# Point mutations in a minibinder against RimM

The starting design is a 79-residue minibinder against the ribosome maturation factor RimM from Bacillota. Its arginine-rich N-terminal loop pairs its backbone with RimM loops, while its helices cover a hydrophobic patch and reach the target's acidic C-terminal tail.

Target sequence: MRKEYIEAGKIVTTHGVKGEVKLYPWCDDPEMFLDIETIYLDAKGQKPMTLEGVRFAKEMPLLKLEGIHSIDDAAKLRDKIIYIHRDDIPMKEGEYLIQDLMGLKVVDIDDGHLYGELTQVSPTGANDVYHIRFADGKERLIPAIPQVVLEVDLDGGVMKIRPLEGLFDDED

Starting binder sequence: RRLFQRRRGRPFERALRTLKAKLKELKFSKKEQREILQAFLKFAARHGLGNVSDFISKLSSLKPEEAREALLKFIEALQ

The two are predicted to dock like this:
Amino acid sequence: MRKEYIEAGKIVTTHGVKGEVKLYPWCDDPEMFLDIETIYLDAKGQKPMTLEGVRFAKEMPLLKLEGIHSIDDAAKLRDKIIYIHRDDIPMKEGEYLIQDLMGLKVVDIDDGHLYGELTQVSPTGANDVYHIRFADGKERLIPAIPQVVLEVDLDGGVMKIRPLEGLFDDED
Amino acid sequence: RRLFQRRRGRPFERALRTLKAKLKELKFSKKEQREILQAFLKFAARHGLGNVSDFISKLSSLKPEEAREALLKFIEALQ
């Protein structure tokens, strides 16, 4: 269910002559990498590399990696996906990995009624919209705002919501 | 790919509150209000919140009958 090593970005090119690599990050706040000491070049955590330094070109991290000292060294890393151990990711309060939300049972916080299963998280430029597949096969959407999404219990596999008035008309 | 969901609240809440108030002002039925709210969420997920907020703000410049028709066409286009 929960992956131990999380895909966090892709090395897209070299930068400079001292072996830095430019990363296309898969997070909204690339300054997250300032808090990371180790990255991995594989999904099983078998190829660790110390993250020796991080600086930025606009919003793109420039990574200084252990043992990578030249443009030739850095070029060998092009197109590789980097991973971060789940426990090293700096999670803010109320923040969740999208992969952890997938498949959660969505229930009513007041009476425990099962609405359905979370199947998709869509960006809007602001809060996300969650897609819920109901037992009747229909997909219904909720805004991911604090008034609606009240609790996420990842260990229990449930998301507890209070739907906006009228949003799930006569739904069970 | 994105790592984290976003739960920032205020701009989305404001757009939703504005739309709900407009639906009551225009006296849509509960069923119509539900369909329009779902269409709003679908549009925001497909095209982003900015475009749907622009649509909602333009409704205030329309006569009530024109605004009702525009909202009903909005949900038709997304079904």

All structures and outcomes here are computed predictions rather than experimental findings. Each variant is compared with the template, the best design up to that point, and all mutations are in the binder.

## Leu37Ile

Predicted binding is essentially unchanged, and the template stays. In helix 2, Leu37 grazes RimM Glu165 and Leu167, and isoleucine grazes only the latter. This peripheral site seems to accept either hydrophobic shape.

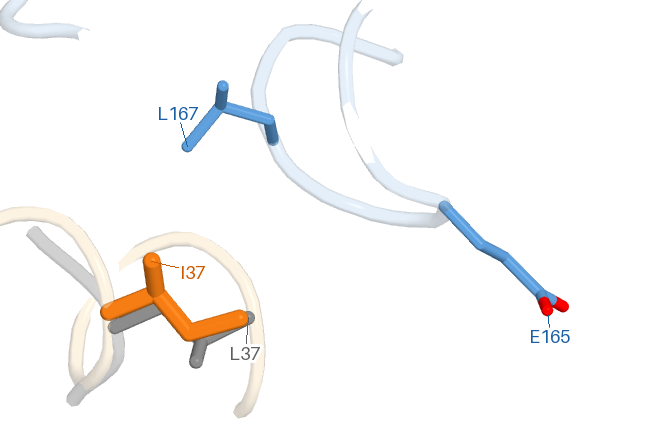
Leu37Ile beside RimM Glu165 and Leu167, with the old side chain gray, the new one orange and target residues blue. These views use one predicted model apiece and draw its polar contacts as dashes; a bond that most other predictions lack is treated as absent in the text.

## Arg2Ala

This variant is predicted to bind worse and is dropped. In the N-terminal loop, Arg2 lies against RimM Ile98 and Pro123 and forms a salt bridge with Asp128. The alanine variant cannot be placed reliably, but probably lacks the reach and charge for those interactions.

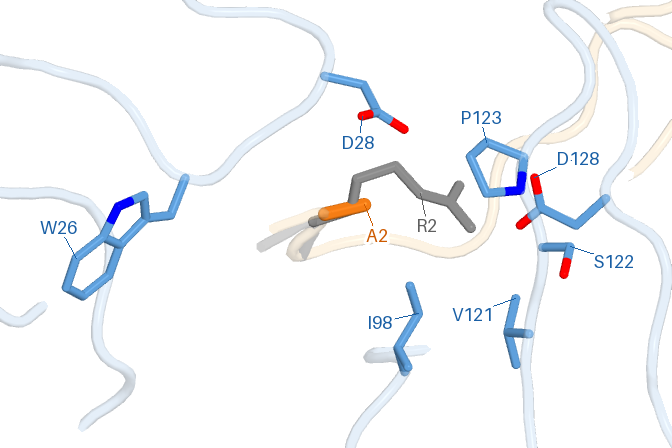
Arg2Ala near RimM Ile98, Pro123 and Asp128.

## Arg34Ser

The modelled interface improves, and Arg34Ser enters the template. Arg34, in helix 2, rests on the RimM tail and pairs with its Asp169. Serine instead hydrogen-bonds to the backbone of RimM Gly166, Leu167, Asp169 and Asp170, while binder Lys31 and Leu37 gain packing on the tail. A small polar residue may let the tail settle closer.

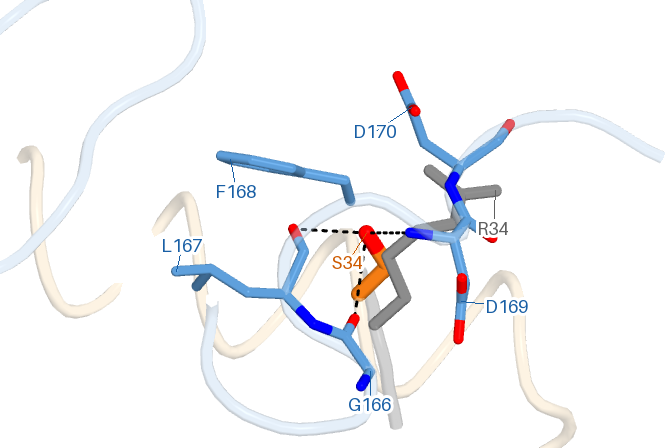
Arg34Ser with RimM Gly166 through Asp170.

## Leu3Ile

Predicted affinity holds about level, so leucine stays. Loop residue Leu3 contacts RimM Ile6, Cys27, Met32 and Leu97. Isoleucine packs against RimM Ile6, Glu7 and Trp26, keeping the backbone hydrogen bond to Ile98 but losing that to Trp26. New salt bridges from binder Arg2 and Arg6 may compensate.

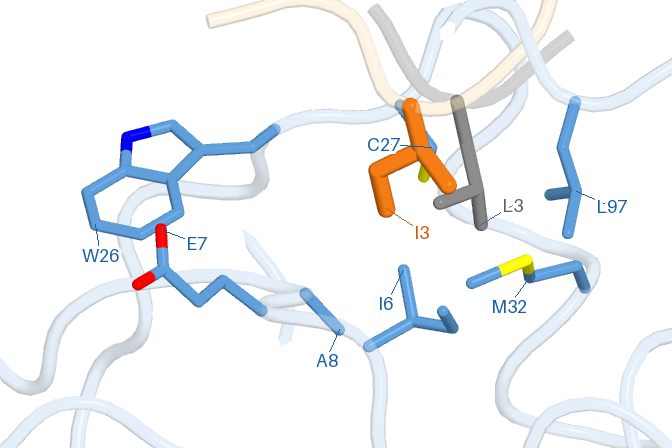
Leu3Ile among RimM Ile6, Trp26, Met32 and Leu97.

## Leu49Pro

Predicted binding is far weaker, and the mutation is discarded. Leu49, in helix 3, shares a backbone hydrogen bond with RimM Thr124. Proline touches RimM Gly125 and Ala126 but loses that bond, plausibly because it has no amide hydrogen to donate.

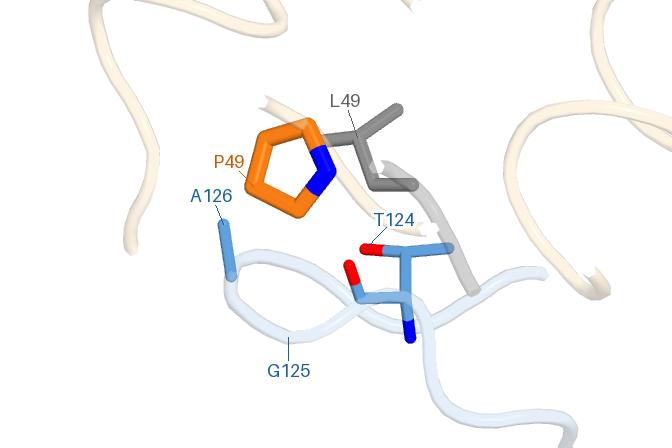
Leu49Pro beside RimM Thr124, Gly125 and Ala126.

## Leu41Ala

The modelled interface deteriorates sharply, so leucine is retained. From helix 2, Leu41 covers RimM Val129, Leu141, Ile142 and Pro143. The variant's pose is uncertain, but a methyl group would likely leave this hydrophobic patch poorly filled.

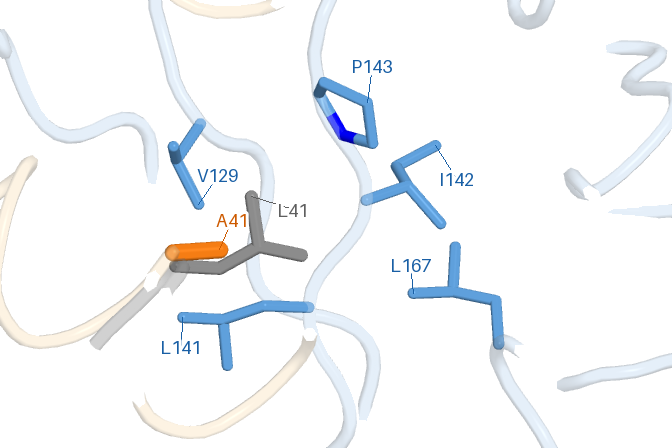
Leu41Ala, laid onto the template's pose, with RimM Val129, Leu141, Ile142 and Pro143.

## Gly48His

This mutation is expected to hurt binding and is not kept. Both glycine and histidine only brush RimM Thr124 from the loop before helix 3, so the contacts do not explain the result.

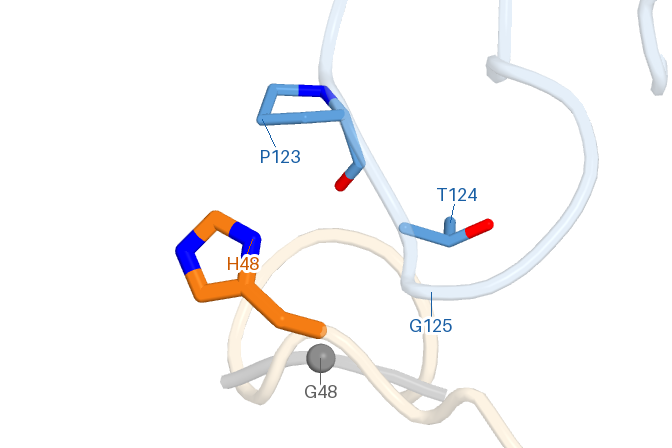
Gly48His near RimM Pro123, Thr124 and Gly125.

## Arg7Gly

The variant is predicted to bind about as well as the template, which stands. Loop residue Arg7 makes only marginal contact with RimM Gly94, whereas glycine hydrogen-bonds through its backbone to RimM Asn127. The arginine side chain appears dispensable in this template.

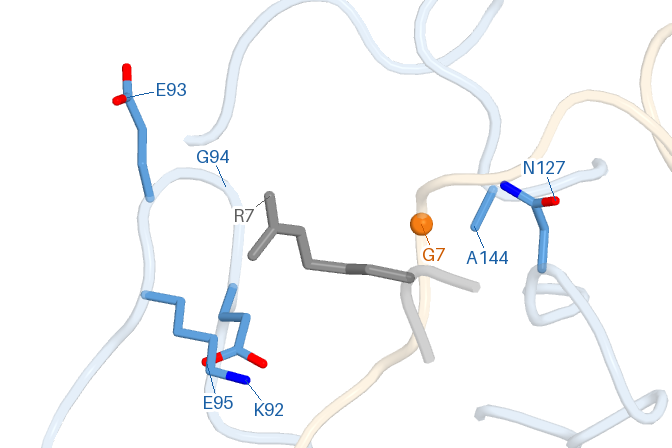
Arg7Gly with RimM Gly94 and Asn127.

## Leu49Met

Predicted affinity scarcely moves, and Leu49 remains. Methionine preserves the packing and backbone hydrogen bond with RimM Thr124 and adds contact with Ala126. Together with the proline result, this suggests that the backbone bond matters more than the exact side chain.

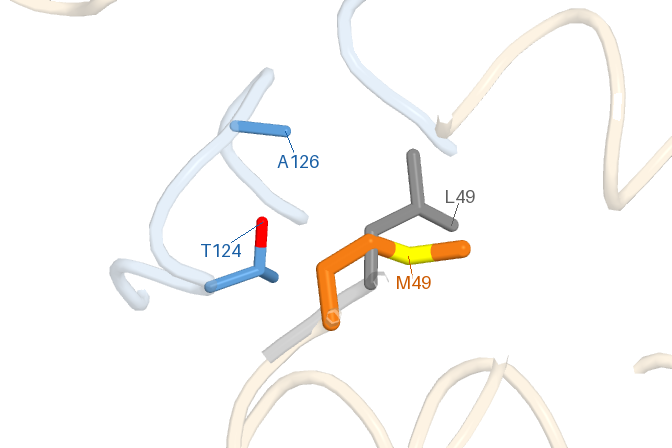
Leu49Met beside RimM Thr124 and Ala126.

## Gln38Leu

Predicted affinity decreases steeply, and glutamine stays. In helix 2, Gln38 lies against RimM Arg140 and Leu141 and hydrogen-bonds to the backbone of Leu141 and Leu167. No reliable pose emerges for leucine, whose nonpolar side chain presumably cannot maintain this bridge between strand and tail.

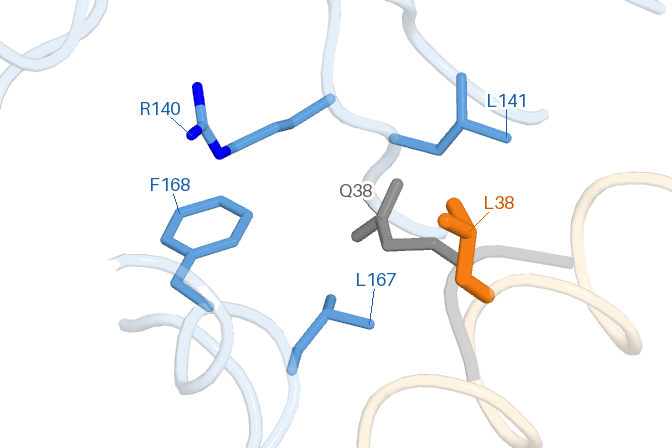
Gln38Leu with RimM Arg140, Leu141 and Leu167.

## Arg7Leu

Predicted binding is weaker, so the variant is set aside. Where arginine skims RimM Gly94, leucine nestles against RimM Ala144, Ile145, Pro146 and Val149. Binder Arg2 and Gln5 lose some existing contacts, suggesting that the new packing pulls the loop out of position.

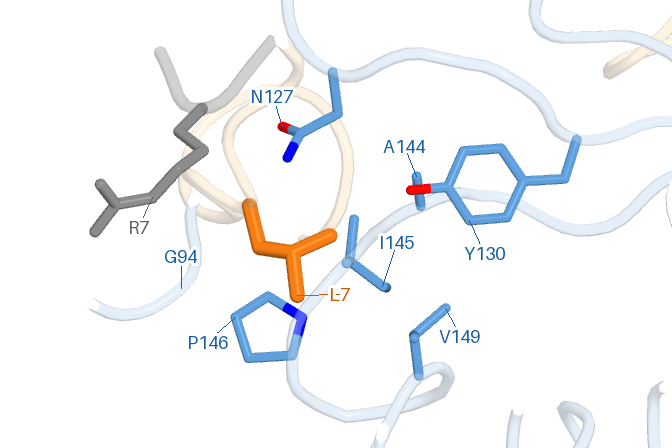
Arg7Leu near RimM Gly94, Ala144, Ile145, Pro146 and Val149.

## Leu37Asp

This variant is predicted to bind much worse and is rejected. Aspartate, like leucine, contacts RimM Leu167, but binder Lys24 loses its salt bridge to RimM Glu165, and binder Ser34 its bond to RimM Gly166. A negative charge probably suits neither the hydrophobic neighbour nor the acidic tail.

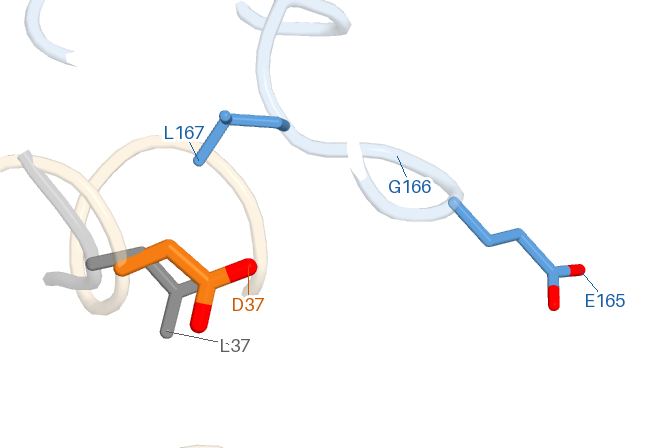
Leu37Asp beside RimM Glu165, Gly166 and Leu167.

## Gly48Tyr

The modelled interface deteriorates greatly, and glycine is kept. Tyrosine only skirts RimM Thr124 and Gly125, while binder Phe4 and Gln38 lose packing elsewhere. Since histidine also hurts predicted binding, this loop may need glycine's small size or backbone freedom.

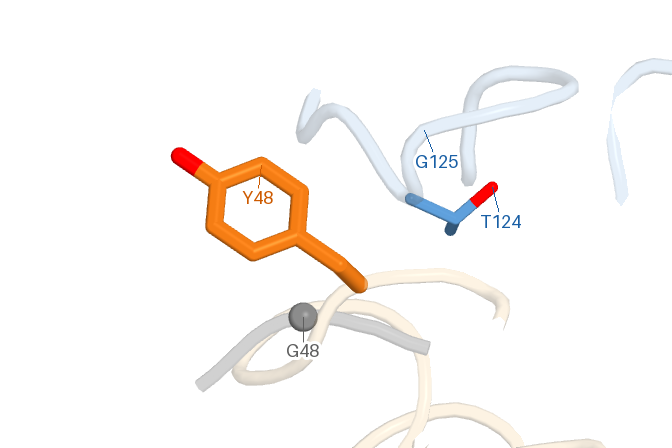
Gly48Tyr near RimM Thr124 and Gly125.

## Lys42Ile

The mutation is expected neither to help nor to hurt, leaving the template as it is. Isoleucine in helix 2 sits more fully against RimM Leu141 than lysine does, apparently adding too little to matter.

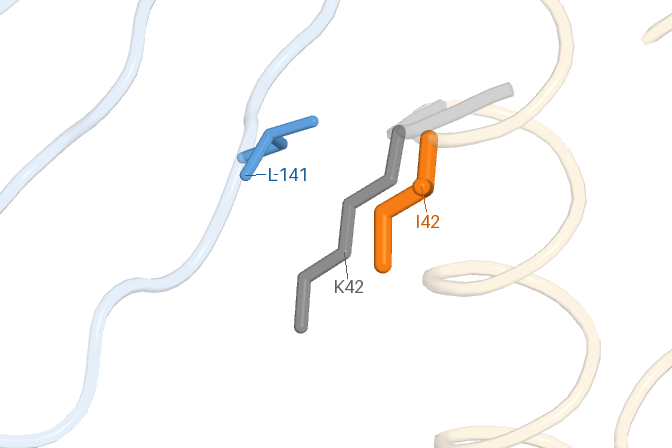
Lys42Ile beside RimM Leu141.

## Gln5Thr

Predicted affinity increases, and Gln5Thr is carried forward. Threonine gives up glutamine's hydrogen bond to RimM Gly94 but keeps the backbone pairing with Tyr96. It also hydrogen-bonds to RimM Asp128 and Tyr130 and packs against Tyr96, Ile98 and Tyr130. Its hydroxyl and methyl groups seem to suit this partly polar, partly hydrophobic site.

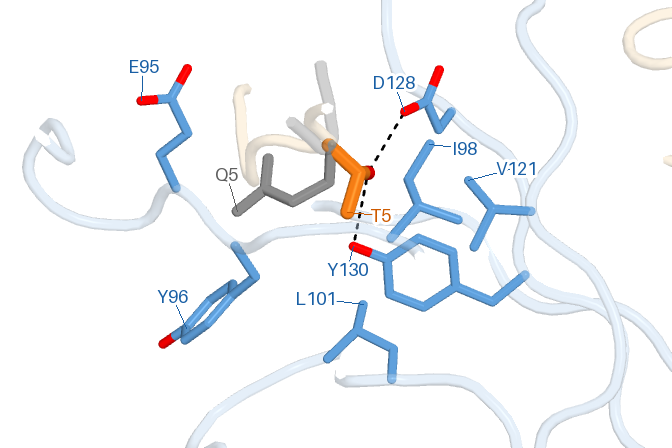
Gln5Thr among RimM Tyr96, Ile98, Asp128 and Tyr130.

## Lys20Arg

Predicted binding is stronger, making this variant the template. In helix 1, Lys20 hydrogen-bonds to the backbone of RimM Glu165, whereas arginine leans on RimM Leu164. Its longer side chain and flat end may cover the start of the tail better, though the contacts alone do not settle this.

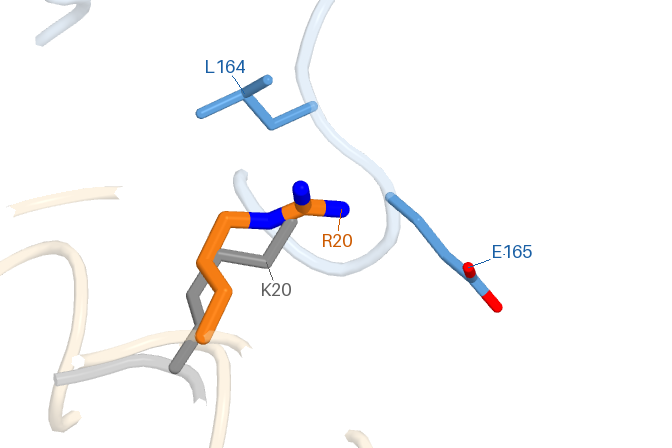
Lys20Arg with RimM Leu164 and Glu165.

## Arg7Ile

The modelled interface deteriorates, so arginine remains. In this template, Arg7 hydrogen-bonds to the backbone of RimM Gly94 and Val149. Isoleucine reaches the patch that leucine occupied, while binder positions 7 and 9 lose their bonds to RimM Asn127. Added hydrophobic contact again seems to disturb the loop.

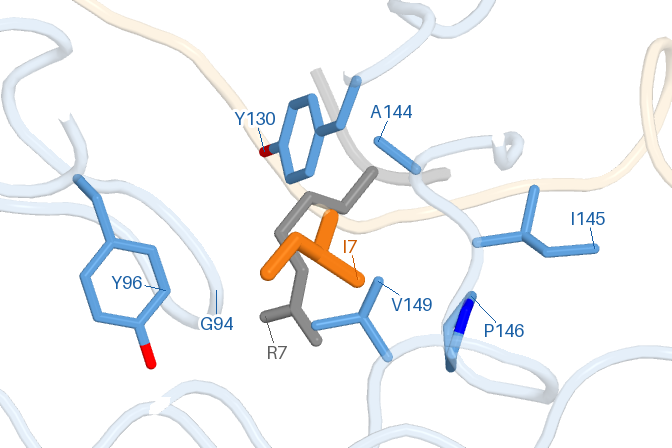
Arg7Ile near RimM Gly94, Tyr96, Tyr130, Ile145 and Val149.

## Arg6Ser

This mutation is expected to hurt binding severely and is not adopted. Loop residue Arg6 forms a salt bridge with RimM Asp28 and backbone bonds with Asp128. Serine loses the bridge and instead pairs with the backbone of RimM Tyr96 and hydrogen-bonds to Asp128 and Tyr130. These are binder Thr5's partners in the template, so the loop may have slipped.

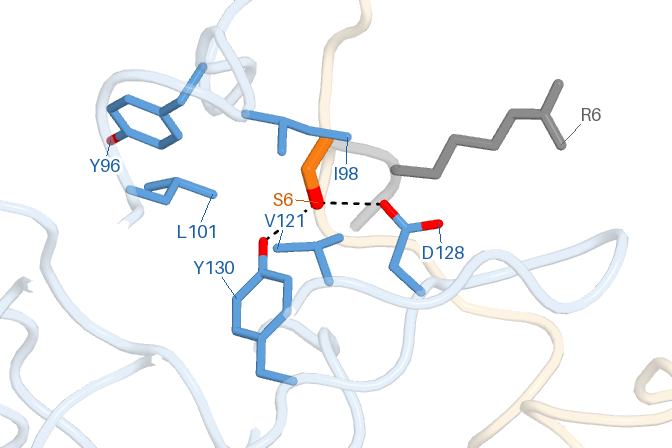
Arg6Ser, with the old binder laid onto the new pose, near RimM Tyr96, Asp128 and Tyr130.

## The design with Gln5Thr, Lys20Arg and Arg34Ser

The best design combines these mutations. It is predicted to bind far better than the starting design, and its interface is modelled with confidence.

Final binder sequence: RRLFTRRRGRPFERALRTLRAKLKELKFSKKEQSEILQAFLKFAARHGLGNVSDFISKLSSLKPEEAREALLKFIEALQ

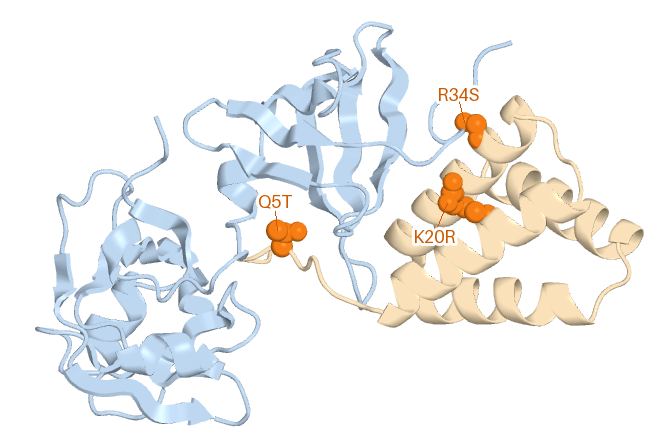
The final complex, with RimM pale blue, the binder pale orange and the Gln5Thr, Lys20Arg and Arg34Ser side chains as orange spheres.

## What the predictions favor against RimM

In the binder's N-terminal loop, the predictions favor arginines at positions 2 and 6 facing target aspartates, leucine or isoleucine at 3, and a compact hydrogen-bonding threonine at 5. In the helices, they favor a substantial hydrophobic residue at 41, glutamine at 38 to link RimM's strand and tail, serine at 34 to bond with the tail's backbone, and arginine at 20. Position 37 accepts leucine or isoleucine, and 49 accepts leucine or methionine, both of which keep the backbone bond to RimM Thr124. Binder Phe4, Phe12 and Leu16 also supply hydrophobic packing, though no variant tests them.

The predictions argue against trimming Arg2, Arg6 or Leu41, making position 38 nonpolar, or introducing an acid at 37, a bulky ring in place of Gly48, or proline at 49. They also disfavor leucine and isoleucine at 7, where extra packing comes with weaker predicted binding.